Designing a minibinder against a bacterial peroxiredoxin

The target is a bacterial thioredoxin-dependent peroxiredoxin, an enzyme that reduces peroxides. The site of interest is a patch of loops and adjoining helices.

Target sequence: MAKMPKSGDKAPDFEAETYEGKKVKLSDFKNKKTVALYFYPKDNTPGCTKEACSMRDGMKELEKLGIQVLGVSTDSVKSHEGFRDKYNLNFPLLSDKSKNIVTAYGVESDYGSAKRVTFLIDKTGIIRHIWEKVNTAGHSDEVINKIKELGLY

Starting binder, 78 residues: MKTFIIYLDVDEDLDLDELEDLAAVIAAKYYQENYDPDYIFLYVAIEEVTPEYVIFNLYLPDKGKSYRFIDKITNKLR

A model of the two together, with the target as the first chain:
């Protein structure tokens, strides 16, 4: 029903829970940071673990470039806390159990999970790039390289 | 141990990581819908991949159980 936004579209805003019941809005980063908003199917699975660890390992460079990483899945906050602790993740994981975010971004799978899609959202809230195919183990490099290509640092 | 045949609509471009992630999503949905909607400690392992199906095992380590799934990989011929 909802279609995936395109490059050039305004990124749909949202509010979601992360670790320890804290809440995050996409609009919190407007005029402050470019956001790498990545969706993934499920905590603690092989591909999602490689993707999360890639983003963790790339966080020092991403932070130097002024980039906020946000991971989104339909898992619970409790599941995300376990995933973070197990793999020592260093960025927020947002719980979309309501599926409001995956619906707004048109990335809900046939199984009710999030598809593996990443949106690069600039400081004005505009989507600048979309990865519909993600190299899980190398994803932080893909994001860093695109940010540099587009001058979004 | 129960053997299931599950047909997957998988894109031929899926690599092993994506296939394992998809199998985990399907297995979790199946287990949560049929047994325990709050269960989160399950794992899958791909046993075999053929042009027509995927066999994977669902493990529930804290319950000492496993389930074997057989599913069909969708490719250009499906």
């Amino acid at each position: 029903m909802a279609k995936m936004p395109k490059s050039g579209d305004k990124a749909p805003d949202f509010e979601a829970e992360t670790y320890e019941g804290k809440k995050v809005k996409l609009s919190d980063f407007k005029n402050k940071k470019t956001v790498a908003l990545y969706f993934y199917p499920k905590d603690n699975t092989p591909g999602c673990t490689k993707e999360a660890c890639s983003m963790r390992d790339g966080m020092k460079e991403l932070e130097k470039l002024g980039i906020q990483v946000l991971g989104v899945s339909t898992d619970s906050v409790k599941s995300h806390e376990g995933f973070r602790d197990k793999y020592n993740l260093n960025f927020p994981l947002l719980s979309d159990k309501s599926k409001n975010i995956v619906t707004a971004y048109g990335v809900e799978s046939d199984y009710g999970s999030a598809k593996r899609v990443t949106f690069l959202i600039d400081k004005t809230g505009i989507i600048r790039h979309i990865w519909e195919k993600v190299n899980t183990a190398g994803h932080s490099d893909e994001v860093i390289n695109k940010i540099k290509e587009l001058g979004l640092y | 141990m129960k053997t299931f045949i599950i047909y997957l609509d998988v894109d031929e471009d899926l690599d092993l990581d994506e296939l394992e992630d998809l199998a985990a999503v399907i297995a979790a949905k199946y287990y949560q819908e049929n047994y325990d909607p709050d269960y989160i400690f399950l794992y899958v392992a791909i046993e075999e991949v053929t042009p027509e199906y995927v066999i994977f095992n669902l493990y529930l380590p804290d319950k000492g159980k496993s389930y074997r799934f057989i599913d069909k990989i969708t490719n250009k011929l499906r």

The site takes in much of the target stretch from Pro41 to Lys50, along with Tyr111, Arg116, Thr136 and their neighbours. All structures and binding effects here are inferred by computation, not measured. Each round alters the parent sequence, the best design so far. The starting binder has no reliably modelled position on the target.

Round 1. What does E18R/E20Y/D21Y do? Result: it underperforms in silico. Three acids in the binder's first helix become an arginine and two tyrosines. Neither version docks convincingly, so contacts cannot explain the difference.

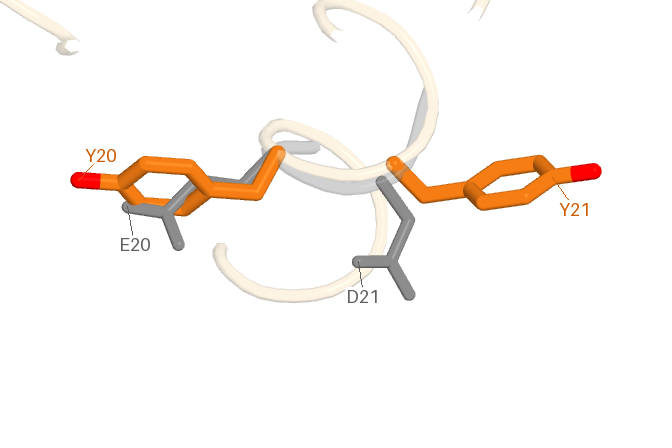
Binder substitutions D21Y and E20Y in overlay, with old side chains gray and new ones orange; target residues, blue in close-ups, are too distant to appear here. The close-ups each come from a single predicted structure, whose polar contacts are dashed; the text goes by what most predictions agree on, which may be fewer bonds.

Round 2. How does D17T/A28S fare? Result: the modelled interface improves, and this becomes the parent sequence. The first helix now finds a definite position: binder Thr17 rests on target Pro46 and hydrogen-bonds to target Lys50, while binder Ser28 meets target Lys42. Small hydroxyl groups plausibly suit these lysines, though neither substitution can be credited alone.

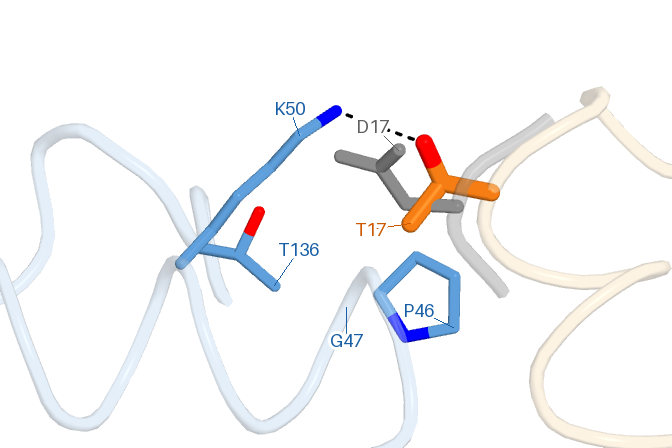
Binder D17T beside target Pro46, Gly47, Lys50 and Thr136.

Round 3. What follows from T17D/I46E? Result: the pair is predicted to weaken binding. Binder Thr17 had engaged target Pro46 and Lys50, whereas binder Ile46, in the second strand, had no consistent partner. With acids at both positions, docking becomes uncertain, and either could be responsible.

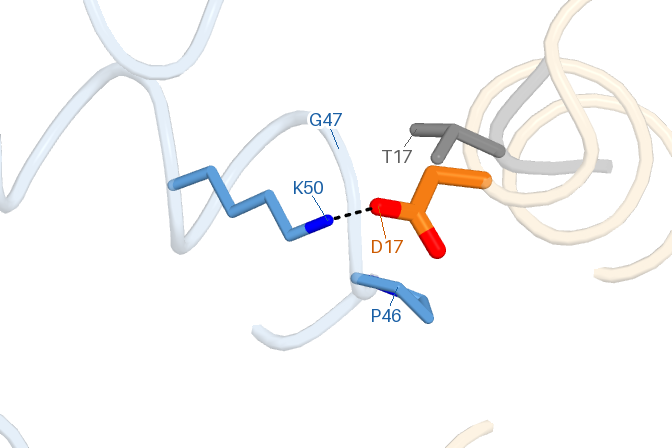
Binder T17D near target Pro46, Gly47 and Lys50.

Round 4. What about T17V/S28Q? Result: the modelled interface deteriorates, leaving no dependable placement. Valine keeps threonine's shape but lacks the hydroxyl that bonded to target Lys50, and glutamine puts a longer side chain where serine met target Lys42. Either difference might matter.

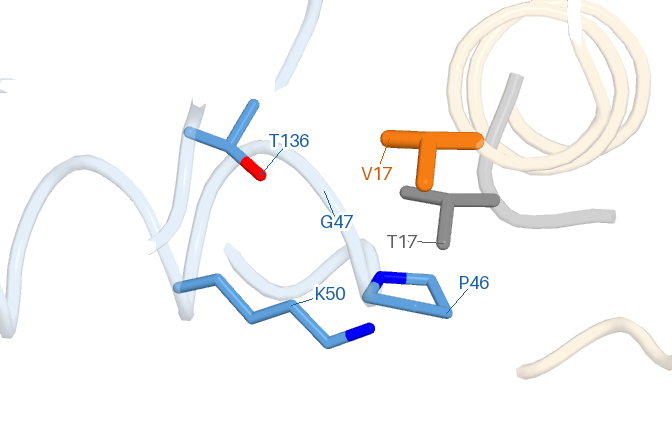
Binder T17V with target Pro46, Gly47, Lys50 and Thr136.

Round 5. How does K29E/F41Q compare? Result: it is predicted to be damaging. Binder Lys29 had lain against target Tyr111. Binder loop residue Phe41 had touched target Lys42, Asn44 and Thr45, with a backbone hydrogen bond to Asn44. Reversing a charge and removing a ring may disturb both patches, and the variant does not dock reliably.

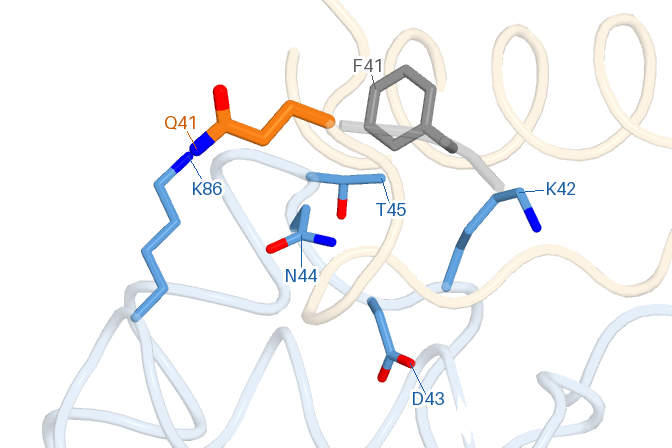
Binder F41Q, overlaid on the earlier complex, near target Lys42, Asn44 and Thr45.

Round 6. What comes of E18N/S28T/K29R? Result: it underperforms badly in silico, with no clear placement. Binder Glu18 had no consistent partner, while binder Ser28 and Lys29 met target Lys42 and Tyr111, respectively. Threonine and arginine keep similar chemistry but add bulk, and asparagine removes a charge. Their effects cannot be separated.

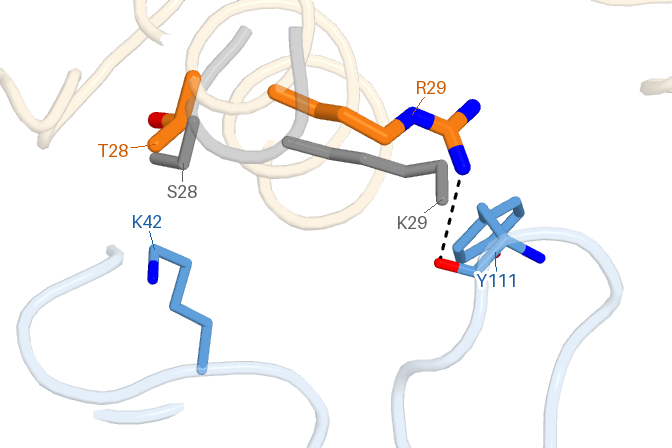
Binder K29R and S28T beside target Tyr111 and Lys42.

Round 7. What does V25Q/S28E/L42S change? Result: predicted binding weakens, and the binder's position becomes uncertain. Binder Val25 had fitted against target Lys42 and Ser113, with binder Ser28 also on that lysine. Binder Leu42 only grazed target Asn44 and Lys86. Losing the compact, nonpolar valine is one possible cause.

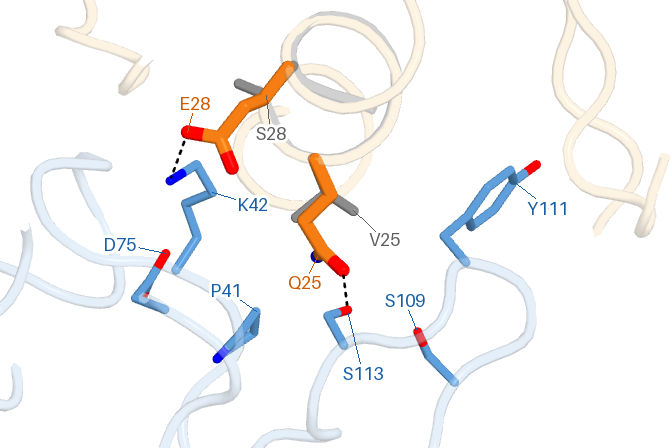
Binder V25Q and S28E among target residues including Pro41, Lys42, Tyr111 and Ser113.

Round 8. Where does L14D/T17D/S28E lead? Result: it is predicted to be tolerated, about level with the parent sequence, which is retained. Binder Asp17 and Glu28 form salt bridges with target Lys50 and Lys42, respectively, while binder position 14 stays unengaged. Binder Glu18 gains a bridge to target Arg116, but binder Phe41 loses its contact with target Lys42 and its hydrogen bond to target Asn44. Gains and losses may cancel.

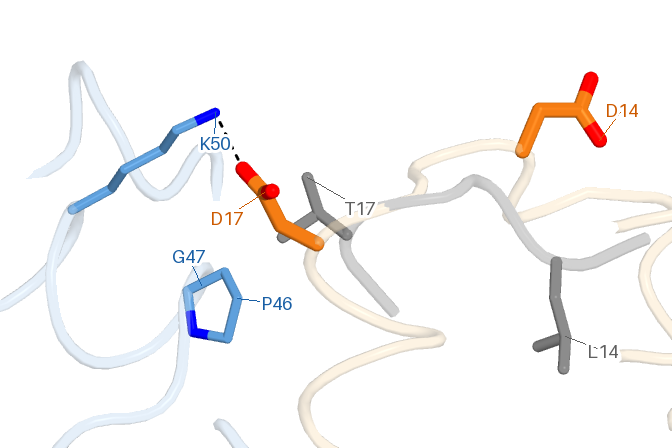
Binder T17D and L14D with target Pro46, Gly47 and Lys50.

Round 9. What is the effect of L22K/K76I? Result: the modelled interface deteriorates. Binder Leu22, in the first helix, had leaned on target Tyr111, which binder loop residue Lys76 only brushed. The variant lacks a convincing placement, perhaps because a charged side chain replaces leucine beside the ring.

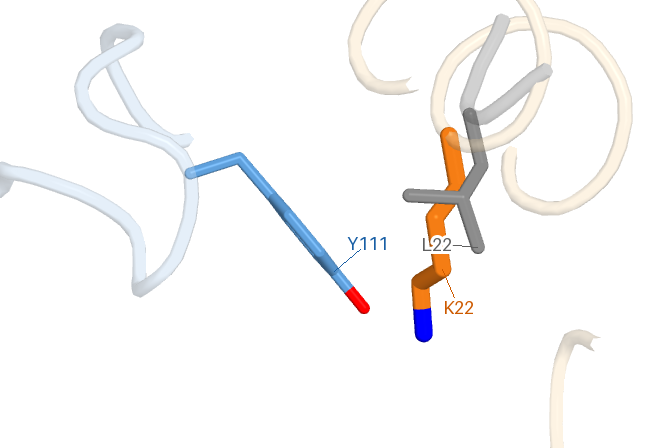
Binder L22K next to target Tyr111.

Round 10. How does T17D/L42S/N57T perform? Result: it strongly outperforms the parent sequence in silico and replaces it. Binder Asp17 trades threonine's hydrogen bond for a salt bridge to target Lys50, touches target Gly47 and hydrogen-bonds to target Thr136. Binder Ser42 and Thr57 make no lasting contact, but binder Tyr43 and Ile46 now reach target Pro46. Asp17 brought no gain in the combinations of rounds 3 and 8, so any benefit seems to depend on the surrounding sequence.

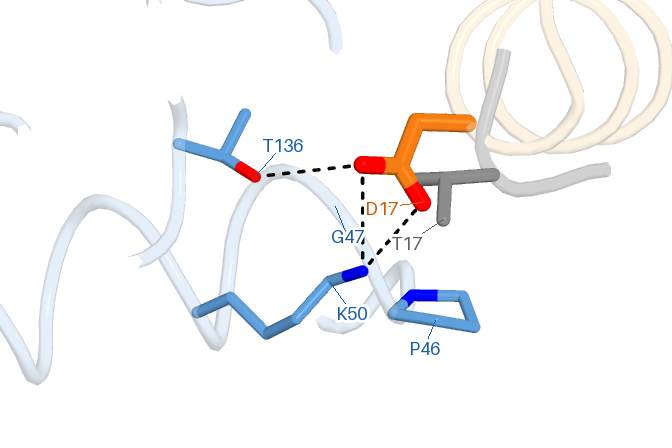
Binder T17D beside target Pro46, Gly47, Lys50 and Thr136.

Round 11. What happens with E20D/N75H? Result: the pair is predicted to be severely damaging. Binder Glu20 had rested on target Pro46, and binder loop residue Asn75 on target Tyr111. A shorter acid and a bulkier histidine may fit those rings less well, and no dependable docking remains.

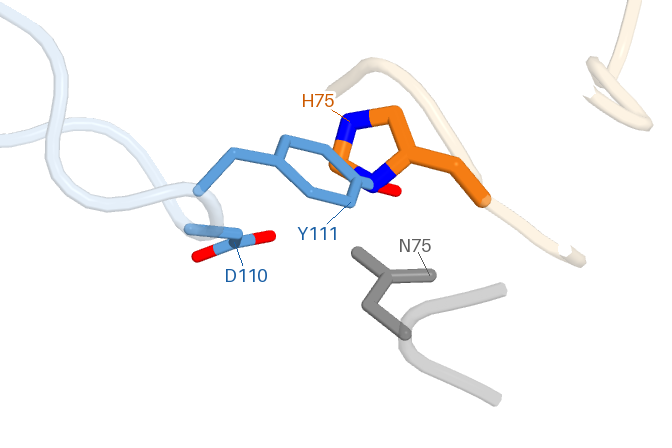
Binder N75H, overlaid on the earlier complex, near target Asp110 and Tyr111.

Round 12. What does E47R/L77F bring? Result: it is predicted to be advantageous and is carried forward. Neither old side chain had a regular partner. Now binder Phe77 lies against target Tyr111, while binder Arg47 skims target Pro46. The binder shifts, its Glu18 gaining a salt bridge to target Arg116 and its Asp17 losing the bond to target Thr136. Aromatic packing is a plausible contributor, though untested alone.

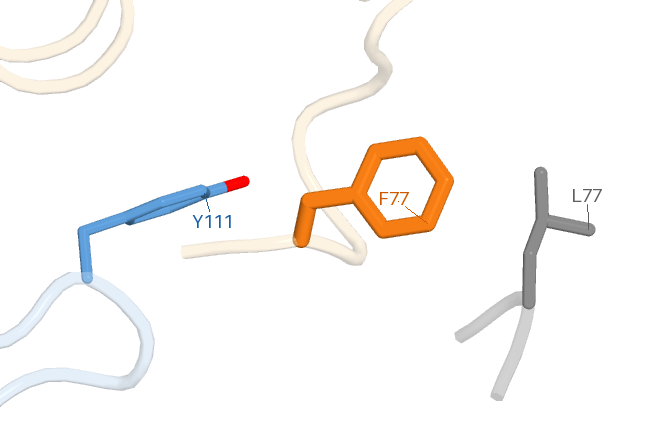
Binder L77F in overlay beside target Tyr111.

Round 13. How does D15W/D21L turn out? Result: it is predicted to weaken binding greatly, and the placement is lost. Binder Asp15 had formed a salt bridge with target Lys50. Binder Asp21 had bridged to target Arg116 and hydrogen-bonded to target Thr45 and the backbone of target Gly47 and Cys48. Tryptophan and leucine cannot reproduce this network, a likely reason for the decline.

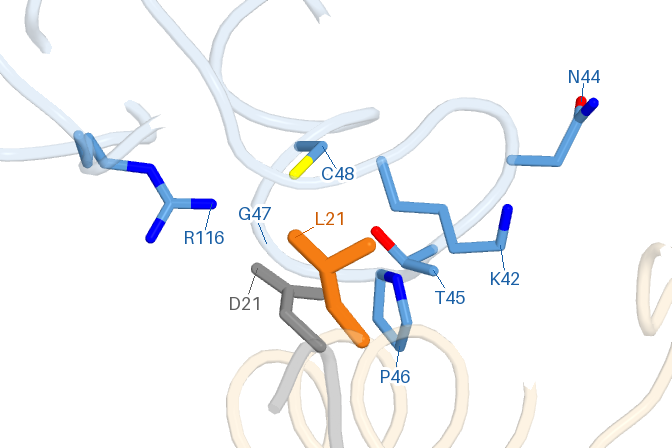
Binder D21L, overlaid on the earlier complex, near target Thr45, Gly47, Cys48 and Arg116.

Round 14. What about E20D/F77Y? Result: the modelled interface deteriorates sharply. Binder Asp20 still touches target Pro46, but binder Tyr77 loses phenylalanine's contact with target Tyr111. The binder shifts, regaining contacts through its Phe41 while its Glu18 and Ser28 lose their bonds to target Arg116 and Lys42. E20D also featured in round 11, which casts suspicion on the shorter acid without isolating it.

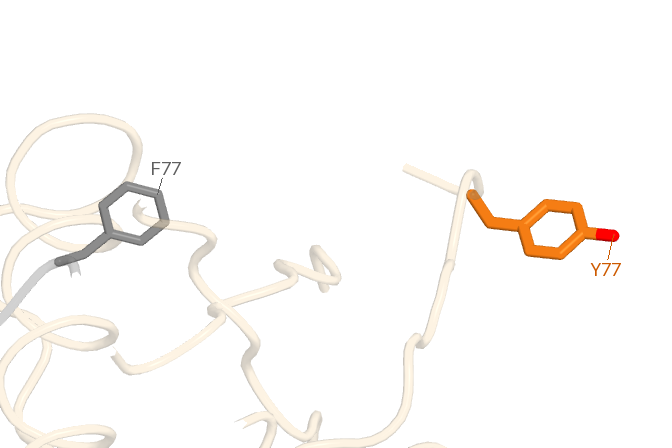
Binder F77Y in overlay, with no target residue near enough to draw.

Round 15. What follows from P61E/D62H/D71I? Result: it outperforms the parent sequence in silico and takes its place. These positions, in the binder's third and fourth strands, have no persistent target contact before or after, and binder Val25 loses its contact with target Tyr111. The contacts do not explain the gain; an effect on the binder's own fold is possible.

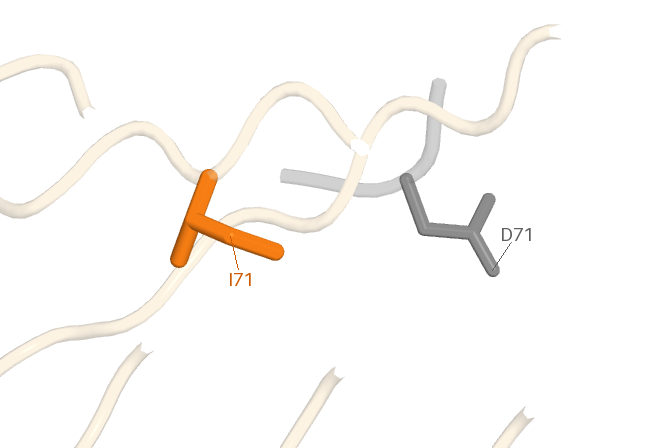
Binder D71I in overlay, with no target residue near enough to draw.

Round 16. How does E20Y/A24G fare? Result: it is predicted to be highly damaging. Binder Tyr20 still meets target Pro46, and binder Gly24, like alanine, just grazes target Lys42 and Thr45. Binder Glu18 loses contact with target Thr136. These small changes explain little, though glycine may destabilize the helix and tyrosine removes a charge.

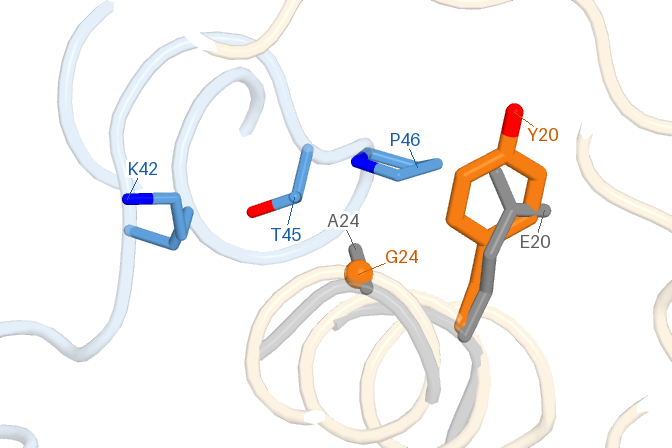
Binder E20Y and A24G with target Lys42, Thr45 and Pro46.

Round 17. What does L8F/D13E/V49I do? Result: it underperforms in silico. Binder Phe8, in the first strand, touches target Tyr111 as leucine did. Binder Glu13 keeps the backbone hydrogen bond to target Lys133, and binder position 49 remains unengaged. The contacts offer no explanation.

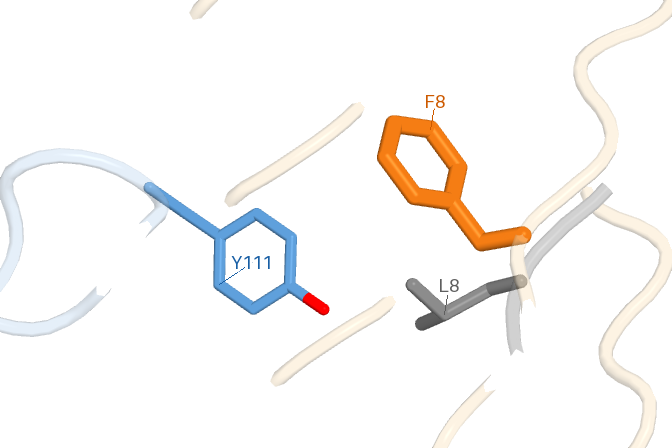
Binder L8F next to target Tyr111.

The best design comes from round 15 and far outperforms the start in silico, with a confidently modelled interface. It carries A28S/L42S/E47R/N57T/P61E/D62H/D71I/L77F, with position 17 back at aspartate.

Final sequence: MKTFIIYLDVDEDLDLDELEDLAAVIASKYYQENYDPDYIFSYVAIREVTPEYVIFTLYLEHKGKSYRFIIKITNKFR

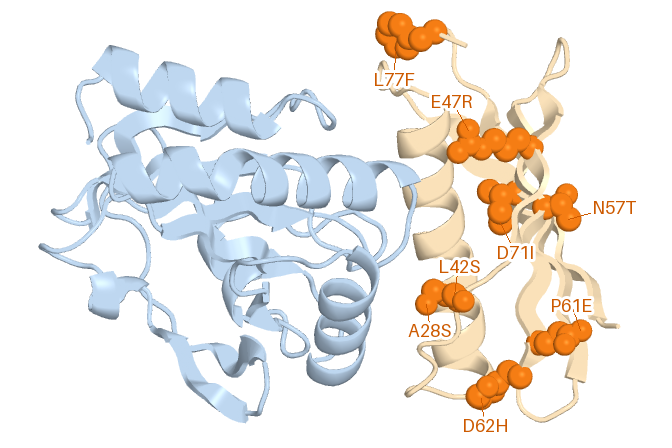
The final complex, with the target pale blue, the binder pale orange and side chains that differ from the start as orange spheres.

What does this target want from a binder? The predictions favor an acidic helix and adjoining loop. Binder Asp21 is the hub, its carboxylate well suited to target Thr45, Arg116 and the backbone of Gly47 and Cys48. Binder Glu18 also pairs with target Arg116, while binder Asp15 and Asp17 pair with target Lys50. Glutamate appears preferable at binder position 20, against target Pro46, since every variant replacing it fares much worse, though always alongside another substitution.

Around these acids, the models favor a compact nonpolar Val25 and a small hydrogen-bonding Ser28 on the binder, both beside target Lys42. Target Tyr111 draws hydrocarbon surface from binder Leu8 and Ile26 and is also met by binder Lys29. Binder Phe77 reaches that ring when introduced, but is not among the final design's main contacts.

The predictions argue against replacing the interface acids with hydrophobic residues, putting glycine in the helix, or making binder positions 22 and 25 polar. Each warning rests on combined substitutions, and additional salt bridges do not guarantee a better modelled interface.